User: Which surface does this antibody Fv cover on its target, the biotin carboxyl carrier protein of Clostridium acetyl-CoA carboxylase?

Target: MDINILKKIINQMEQSSISYLEYKDSNISLKLAMQKKHNINDEIACTIKNKDIYLIKSKYVGIVKIIDNESHQSFVTLGQMVEIGDLLCVIEYLNLFIQIKSCVCGYVSEICVKNQSMIQYGEVLFKIVM

Starting antibody: VH: DVQLQESGPGLVKPSQSLSLTCSVTGYSITDGYLWNWIRQFPGNKLEWMGYINIDGRAPYNPSLKNRVSITRDTSKNQFFLKLNSVTAEDTARYYCTRSQGYFDYWGQGTLVTVSA VL: DIVMTQSQKFMSTSVGDRVSITCKASQNIDNFLAWYQQKPGQSPKLLIYSASNRYTGVPDRFTGSGSGTDFTLTINNMKSEDLADYFCQQHLYLPYTFGAGTKLELK

Predicted complex (target, then binder):
Amino acid sequence: MDINILKKIINQMEQSSISYLEYKDSNISLKLAMQKKHNINDEIACTIKNKDIYLIKSKYVGIVKIIDNESHQSFVTLGQMVEIGDLLCVIEYLNLFIQIKSCVCGYVSEICVKNQSMIQYGEVLFKIVM
Amino acid sequence: DVQLQESGPGLVKPSQSLSLTCSVTGYSITDGYLWNWIRQFPGNKLEWMGYINIDGRAPYNPSLKNRVSITRDTSKNQFFLKLNSVTAEDTARYYCTRSQGYFDYWGQGTLVTVSA
Amino acid sequence: DIVMTQSQKFMSTSVGDRVSITCKASQNIDNFLAWYQQKPGQSPKLLIYSASNRYTGVPDRFTGSGSGTDFTLTINNMKSEDLADYFCQQHLYLPYTFGAGTKLELK
């Protein structure tokens, strides 16, 4: 991988909500992790009220991975409680693996996409009941 | 193959409690999905009553005004409906279902009549 | 609560016809809409979820369309076994709510 491409990837991570990214090909396995500044809303303790719905929407295009290729298990299951920062799925675009993490506390009431399906920007991935 | 089967008394007196059991085969109620009770009134109107989550939490339809309780016995792979203070308006066919928002498996339903 | 309205309570049809059943939500539900078929003496059967996705085993003559507040179930090449009640259901918000149903009848 060219160092200039790596710099562009790092800059994109800094300008986005992406805090972890993997790149793999036949020659290179690269894992990038970035500490993001917390805003005050991210530090709020989870409370589940069973009243509100939050839709986790994709900000990326690519192939969604609901099932972890290593463990052969879903990253989350229907009914599972999640907290802010919990890994929900991965989006593969070219050789990039973008982690999609929950931005809310609640439980997963619907997984709105199938494993290995193509997703578009703005597509609903998960329905969370808060 | 997932199957759900309702059981319980078909006749309940007014002011008493209605209690039903859903027995599930072919899938563990703790492995995923949401496990629901839905009733169908004379005249075919369908009403969602509530569900129980894999961690035991249970949201209910507010229309039931806290008369409903949904519980489970994970060792028997069963979940239960209790509806308190019934009236003739609670006469309906009661279904247990599996969902992720939409209901993919339904029991055959059990008719419950509320009558003196 | 989100009110689901099926304005046609009954529809007369003939075998071979193309039939369209409508459902309107009282507010935006994106594509979170399901359709069910119920024959006399049977439990409802899921046909369509997420507005347009056919459930496993559902014949391709059943198609769902719409988003937002206006939804349609279309049956192409109507068959006698398709005579049933049809219900829409929103699955975005709690409580989940159903339409009152549309009954297909022979002319």

Advisor: It covers strands bearing I53, L55, Y107 to I111 and K127, along with C112 and the stretch from T77 to Q80. Target residues have no prefix, while H: and L: mark the antibody's heavy and light chains, each numbered sequentially. All structures and outcomes here are computed predictions, plausible but untested.

User: H:Q100 touches L78 and hydrogen-bonds to the I111 backbone, L:S50 grazes E110, and L:L92 contacts L55 and K127. Is H:Q100N+L:S50R+L:L92F a good or bad idea?

Advisor: A good idea: predicted affinity rises, and this becomes the working design. L:R50 forms a salt bridge with E110 and bonds to the C112 backbone, H:N100 adds packing against E110, and L:F92 reaches I53. These gains probably outweigh lost hydrogen bonds to L78 and Y107, though no mutation can be credited alone.

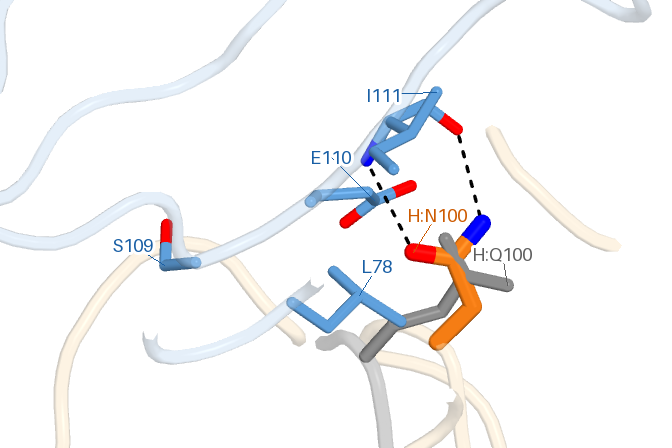
H:Q100N beside L78, E110 and I111, with the old side chain gray, the new one orange and target residues blue. Each close-up shows one of several predicted models, with close polar atoms joined by dashes; the description keeps to bonds found in a majority of the models.

User: H:S99 grazes L78, H:G101 grazes S109 and E110, and L:R50 pairs with E110. Does H:S99D+H:G101K+L:R50S bind more tightly or more loosely?

Advisor: Far more loosely, by prediction. No reliable pose emerges, but removing the salt bridge is a plausible cause.

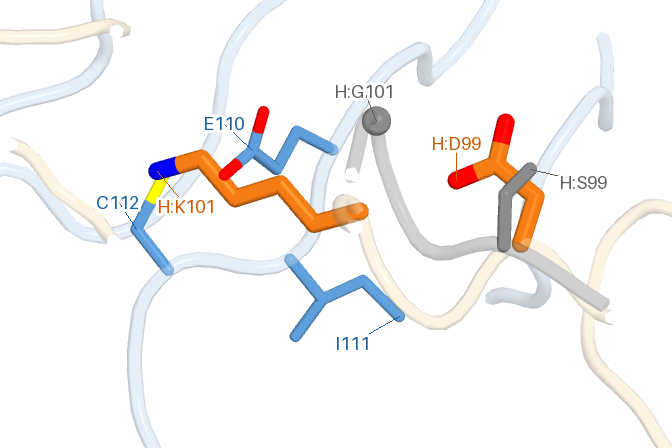
H:G101K+H:S99D overlaid on the earlier pose, near E110, I111 and C112.

User: H:N100, L:R50 and L:H91 all contact E110. Will H:N100R+L:R50Y+L:H91F engage the target more strongly?

Advisor: No, much less strongly in the model. The pose is uncertain, but tyrosine lacks arginine's charge, and phenylalanine cannot supply histidine's hydrogen bond to E110.

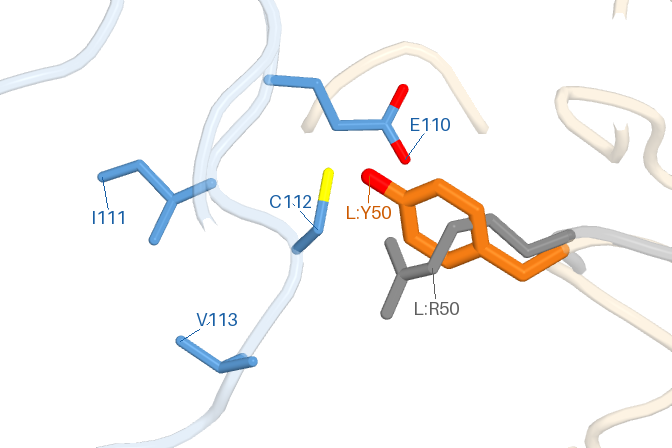
L:R50Y overlaid on the earlier pose, near E110 to V113.

User: H:D55 skims G79 and Q80, H:R57 rests on Y107, and H:N100 bonds to I111. Assuming H:D55T+H:R57Q+H:N100W, is binding predicted to drop?

Advisor: Yes, steeply. There is no dependable structure, though tryptophan may be too bulky between L78 and E110.

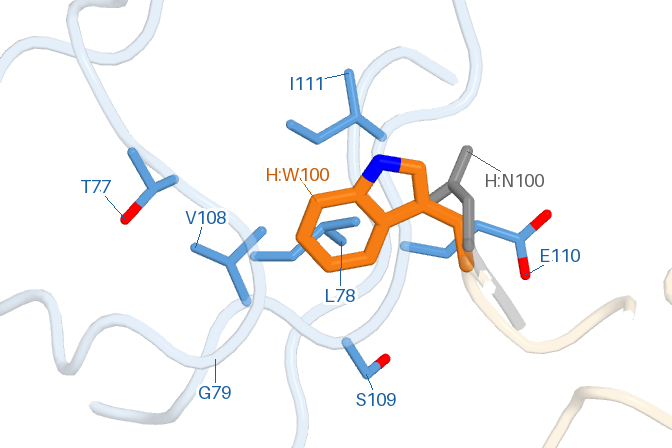
H:N100W overlaid on the earlier pose, near L78, E110 and I111.

User: H:D55 lies by Q80, H:R57 meets Y107, and L:D30 brushes L55. Does H:D55E+H:R57Y+L:D30N enhance affinity over the working design?

Advisor: No, predicted affinity is greatly diminished. H:E55 reaches Q80 and M81, and H:Y57 bonds to N50, while H:Y102 loses packing against E110 and L:F92 against K127. This exchange does not readily explain so large a fall.

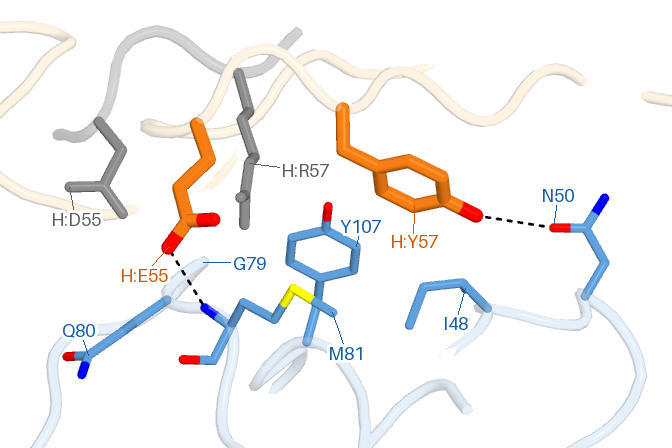
H:D55E+H:R57Y with N50, Q80, M81 and Y107.

User: H:N53 bonds to the G79 backbone, H:R57 touches Y107, and framework residue L:Y49 grazes K114. Is H:N53S+H:R57E+L:Y49G a good or bad idea?

Advisor: A bad idea: computed binding drops sharply. With no trustworthy pose, losing the G79 bond and reversing the charge beside Y107 are only possible causes.

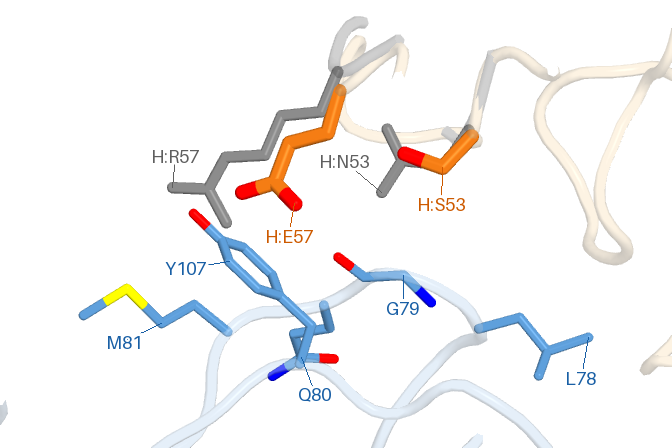
H:N53S+H:R57E overlaid on the earlier pose, near G79 and Y107.

User: H:R57 meets Y107, L:D30 skims L55, and L:R50 holds E110 and C112. Is binding tighter or looser with H:R57T+L:D30I+L:R50L?

Advisor: It is predicted to be much looser. The contacts are unresolved, but leucine can make neither arginine's salt bridge nor its side-chain hydrogen bond.

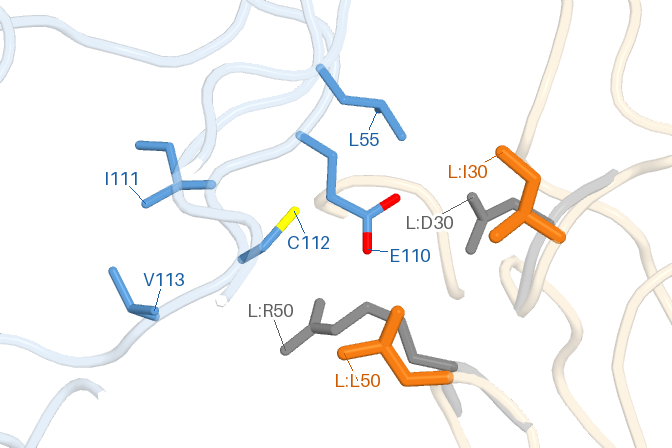
L:R50L+L:D30I overlaid on the earlier pose, near L55, E110 and C112.

User: H:N53 bonds to G79, H:I54 brushes T77 and L78, and L:Y49 grazes K114. Will H:N53F+H:I54Q+L:Y49E engage the target more strongly?

Advisor: Yes, more strongly by prediction, and it becomes the working design. H:F53 lies against Y107, H:D55 hydrogen-bonds to that tyrosine, and H:Q54 touches Q80 and bonds backbone to backbone with G79. L:E49 makes no lasting contact, and some packing on E110 and K127 is lost. The heavy loop's improved fit probably compensates, though the mutations are not tested separately.

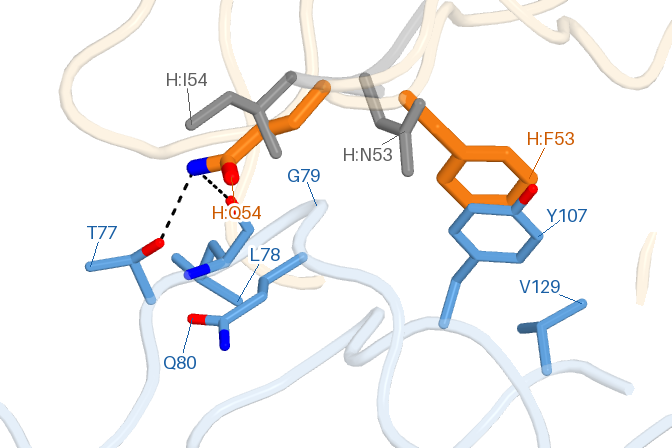
H:I54Q+H:N53F near G79, Q80 and Y107, with the old binder overlaid on the new pose.

User: H:F53 now meets Y107, H:N100 contacts L78 and I111, and H:G101 skims S109 and E110. Assuming H:F53W+H:N100L+H:G101Y, is binding expected to drop?

Advisor: Yes, severely. No pose is reliable, but leucine cannot make a side-chain bond to I111, and the larger rings may crowd the interface.

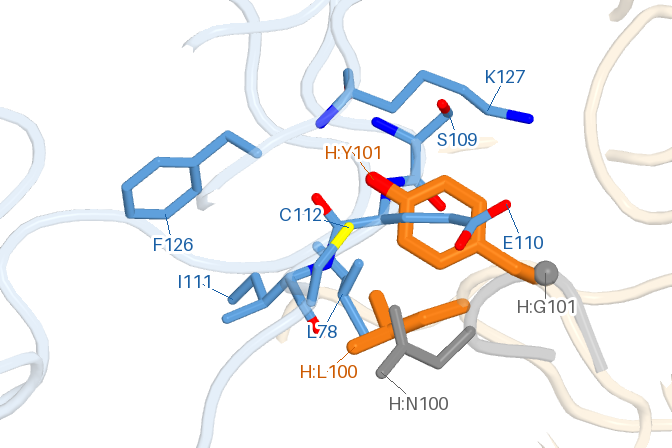
H:G101Y+H:N100L overlaid on the earlier pose, near L78, E110 and I111.

User: H:Q54 contacts G79 and Q80, L:E49 has no steady partner, and L:R50 holds E110 and C112. Does H:Q54Y+L:E49Y+L:R50S enhance affinity?

Advisor: No, modelled affinity is much diminished. H:Y54 covers T77, G79 and Q80 without the backbone bond, and L:S50 hardly reaches E110. Added packing apparently cannot replace those polar links.

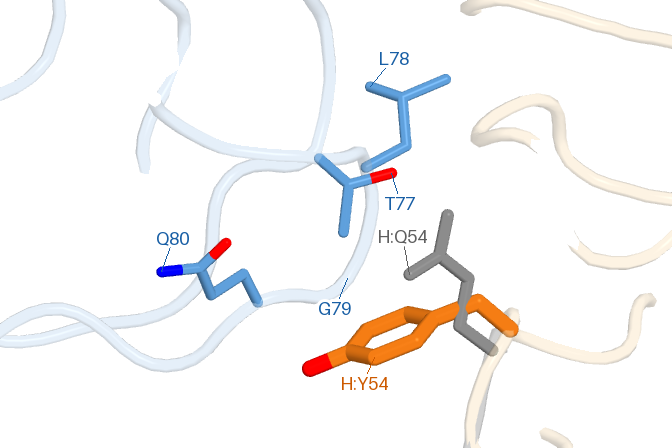
H:Q54Y near T77 to Q80, with the old binder overlaid on the new pose.

User: H:Y33 rests on L78, while H:F53 and H:D55 contact Y107. Is H:Y33Q+H:F53E+H:D55Y a good or bad idea?

Advisor: A bad one: predicted binding falls heavily. The pose is unsettled, but removing two aromatic rings and the aspartate plausibly weakens the hold on L78 and Y107.

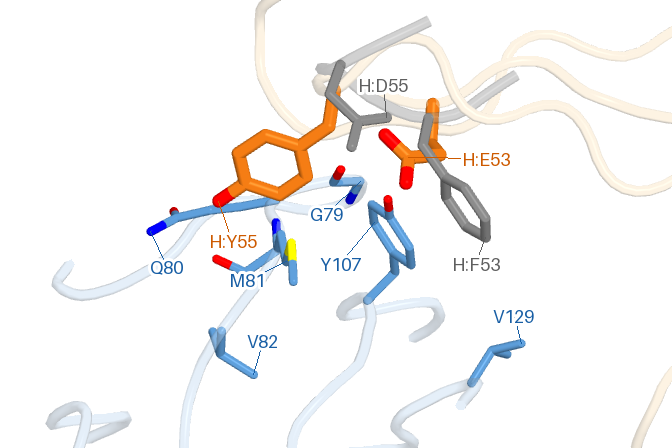
H:D55Y+H:F53E overlaid on the earlier pose, near G79, Q80 and Y107.

User: H:L34 touches G79 and S109, H:Q54 bonds to G79, and H:N100 to I111. Does H:L34F+H:Q54P+H:N100D bind more tightly or more loosely?

Advisor: Far more loosely in the model. H:F34 adds L78, but H:P54 loses the G79 bond and H:D55 leaves Y107. H:D100 keeps the I111 bond while placing a negative charge beside E110. Repulsion and proline's constrained backbone may both contribute.

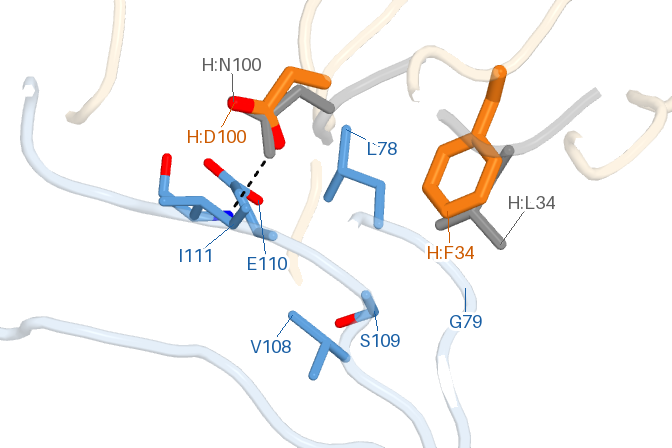
H:N100D+H:L34F with L78, G79, S109 and E110.

User: H:G32 and H:S99 only brush L78, while H:N100 packs against it and bonds to I111. Will H:G32W+H:S99T+H:N100D engage more strongly?

Advisor: No, the prediction is much weaker binding. H:W32 reaches S74, T77, L78 and I111, but the pose shifts, and both the I111 bond and the E110 salt bridge disappear. The large ring may push the antibody out of position.

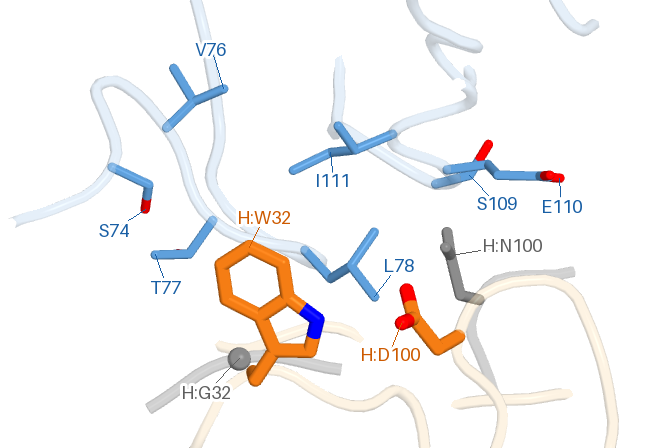
H:G32W+H:N100D with S74, T77, L78 and I111.

User: H:G32 skims T77 and L78, H:F53 meets Y107, and H:N100 bonds to I111. Assuming H:G32Q+H:F53L+H:N100L, is binding predicted to drop?

Advisor: Yes, by a wide margin. H:Q32 bonds to S74 and the L78 backbone, but H:L53 trades Y107 for G79, and H:L100 loses the I111 bond. New bonds at the rim seem a poor substitute for those contacts.

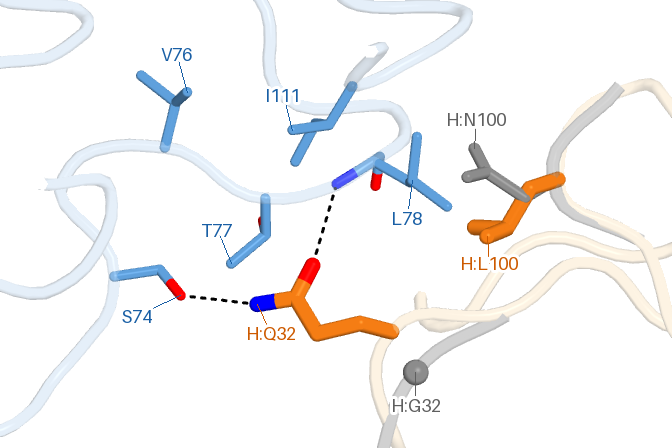
H:G32Q+H:N100L near S74, L78 and I111, with the old binder overlaid on the new pose.

User: H:G32 grazes T77 and L78, H:Y51 brushes S109 and V129, and H:N100 contacts L78 and I111. Does H:G32L+H:Y51H+H:N100R enhance affinity?

Advisor: No, computed affinity is greatly diminished. H:R100 bonds to the I111 and V113 backbones but leaves L78, while H:L32 and H:H51 touch little. H:Y33 also leaves L78, and H:L34 moves there from G79 and S109, so disturbed packing may be responsible.

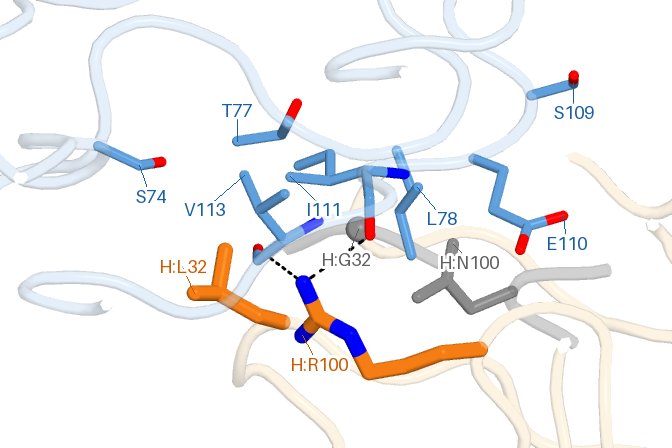
H:N100R+H:G32L with S74, L78, I111 and V113.

User: H:L34 touches G79 and S109, H:G101 skims E110, and L:F32 covers L55, E110 and C112. Is H:L34I+H:G101A+L:F32S a good or bad idea?

Advisor: A bad idea: predicted binding drops sharply. H:I34 adds L78, H:A101 meets E110, and L:S32 bonds to K127, but L:F92 loses I53 and its own K127 bond. The missing aromatic packing probably outweighs the gains.

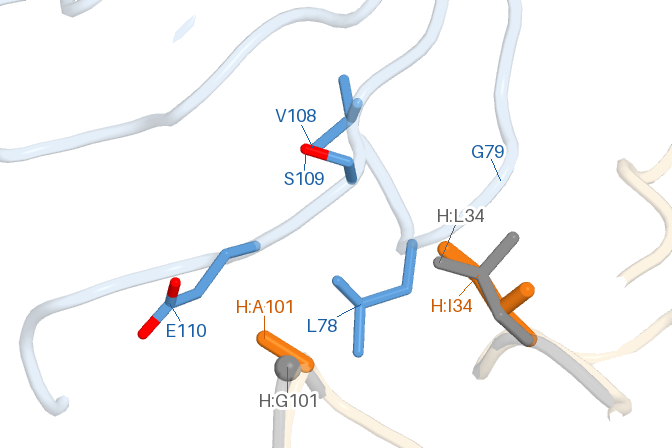
H:L34I+H:G101A with L78, G79, S109 and E110.

User: H:G101 grazes E110, L:F32 lies against it, and L:H91 bonds to E110 and K127. Is binding tighter or looser with H:G101V+L:F32Y+L:H91N?

Advisor: Much looser, by prediction. No dependable pose emerges, so crowding and altered hydrogen bonding around E110 remain guesses.

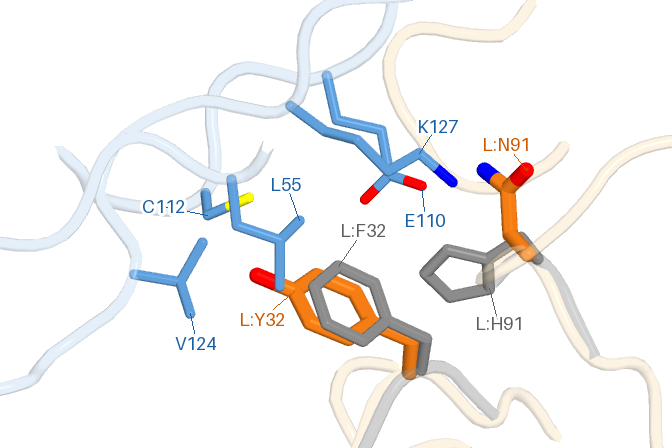
L:F32Y+L:H91N overlaid on the earlier pose, near L55, E110 and K127.

User: Which design is best overall?

Advisor: The predictions favor H:N53F+H:I54Q+H:Q100N+L:Y49E+L:S50R+L:L92F, which improves on the start and has a confidently modelled interface.

Its sequence: VH: DVQLQESGPGLVKPSQSLSLTCSVTGYSITDGYLWNWIRQFPGNKLEWMGYIFQDGRAPYNPSLKNRVSITRDTSKNQFFLKLNSVTAEDTARYYCTRSNGYFDYWGQGTLVTVSA VL: DIVMTQSQKFMSTSVGDRVSITCKASQNIDNFLAWYQQKPGQSPKLLIERASNRYTGVPDRFTGSGSGTDFTLTINNMKSEDLADYFCQQHFYLPYTFGAGTKLELK

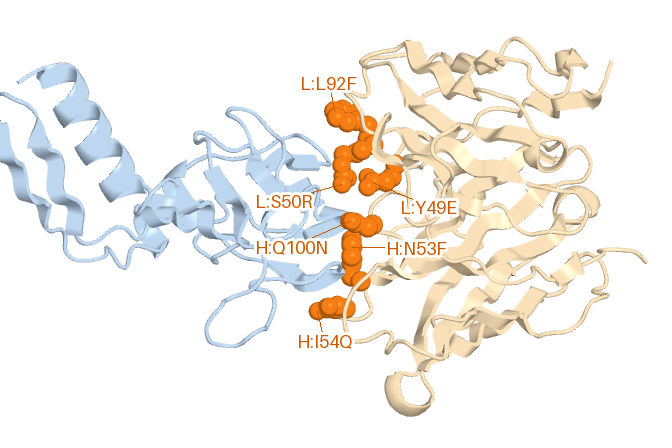
The final complex, with the target pale blue, the binder pale orange and side chains that differ from the start as orange spheres.

User: What does this target want from a binder?

Advisor: The predictions favor a positive charge and a hydrogen-bond partner for E110, supplied by L:R50 and L:H91. Beside them, aromatic L:F32, L:F92 and L:Y93 cover the hydrophobic I53 and L55 patch, while the backbones of L:H91 and L:F92 bond to K127.

On the heavy chain, they favor a small neutral amide, H:N100, against L78 and the I111 backbone, with H:Y33 and H:L34 providing aromatic and aliphatic packing nearby. Y107 suits a ring and a hydrogen-bond acceptor, H:F53 and H:D55, while H:Q54 pairs its backbone with G79.

They disfavor removing the arginine at L:R50, putting charged or hydrophobic residues at H:N100, enlarging H:G32 or H:G101, and trading established contacts for new ones at the rim. Every variant combines mutations, so these single-position preferences remain inferences.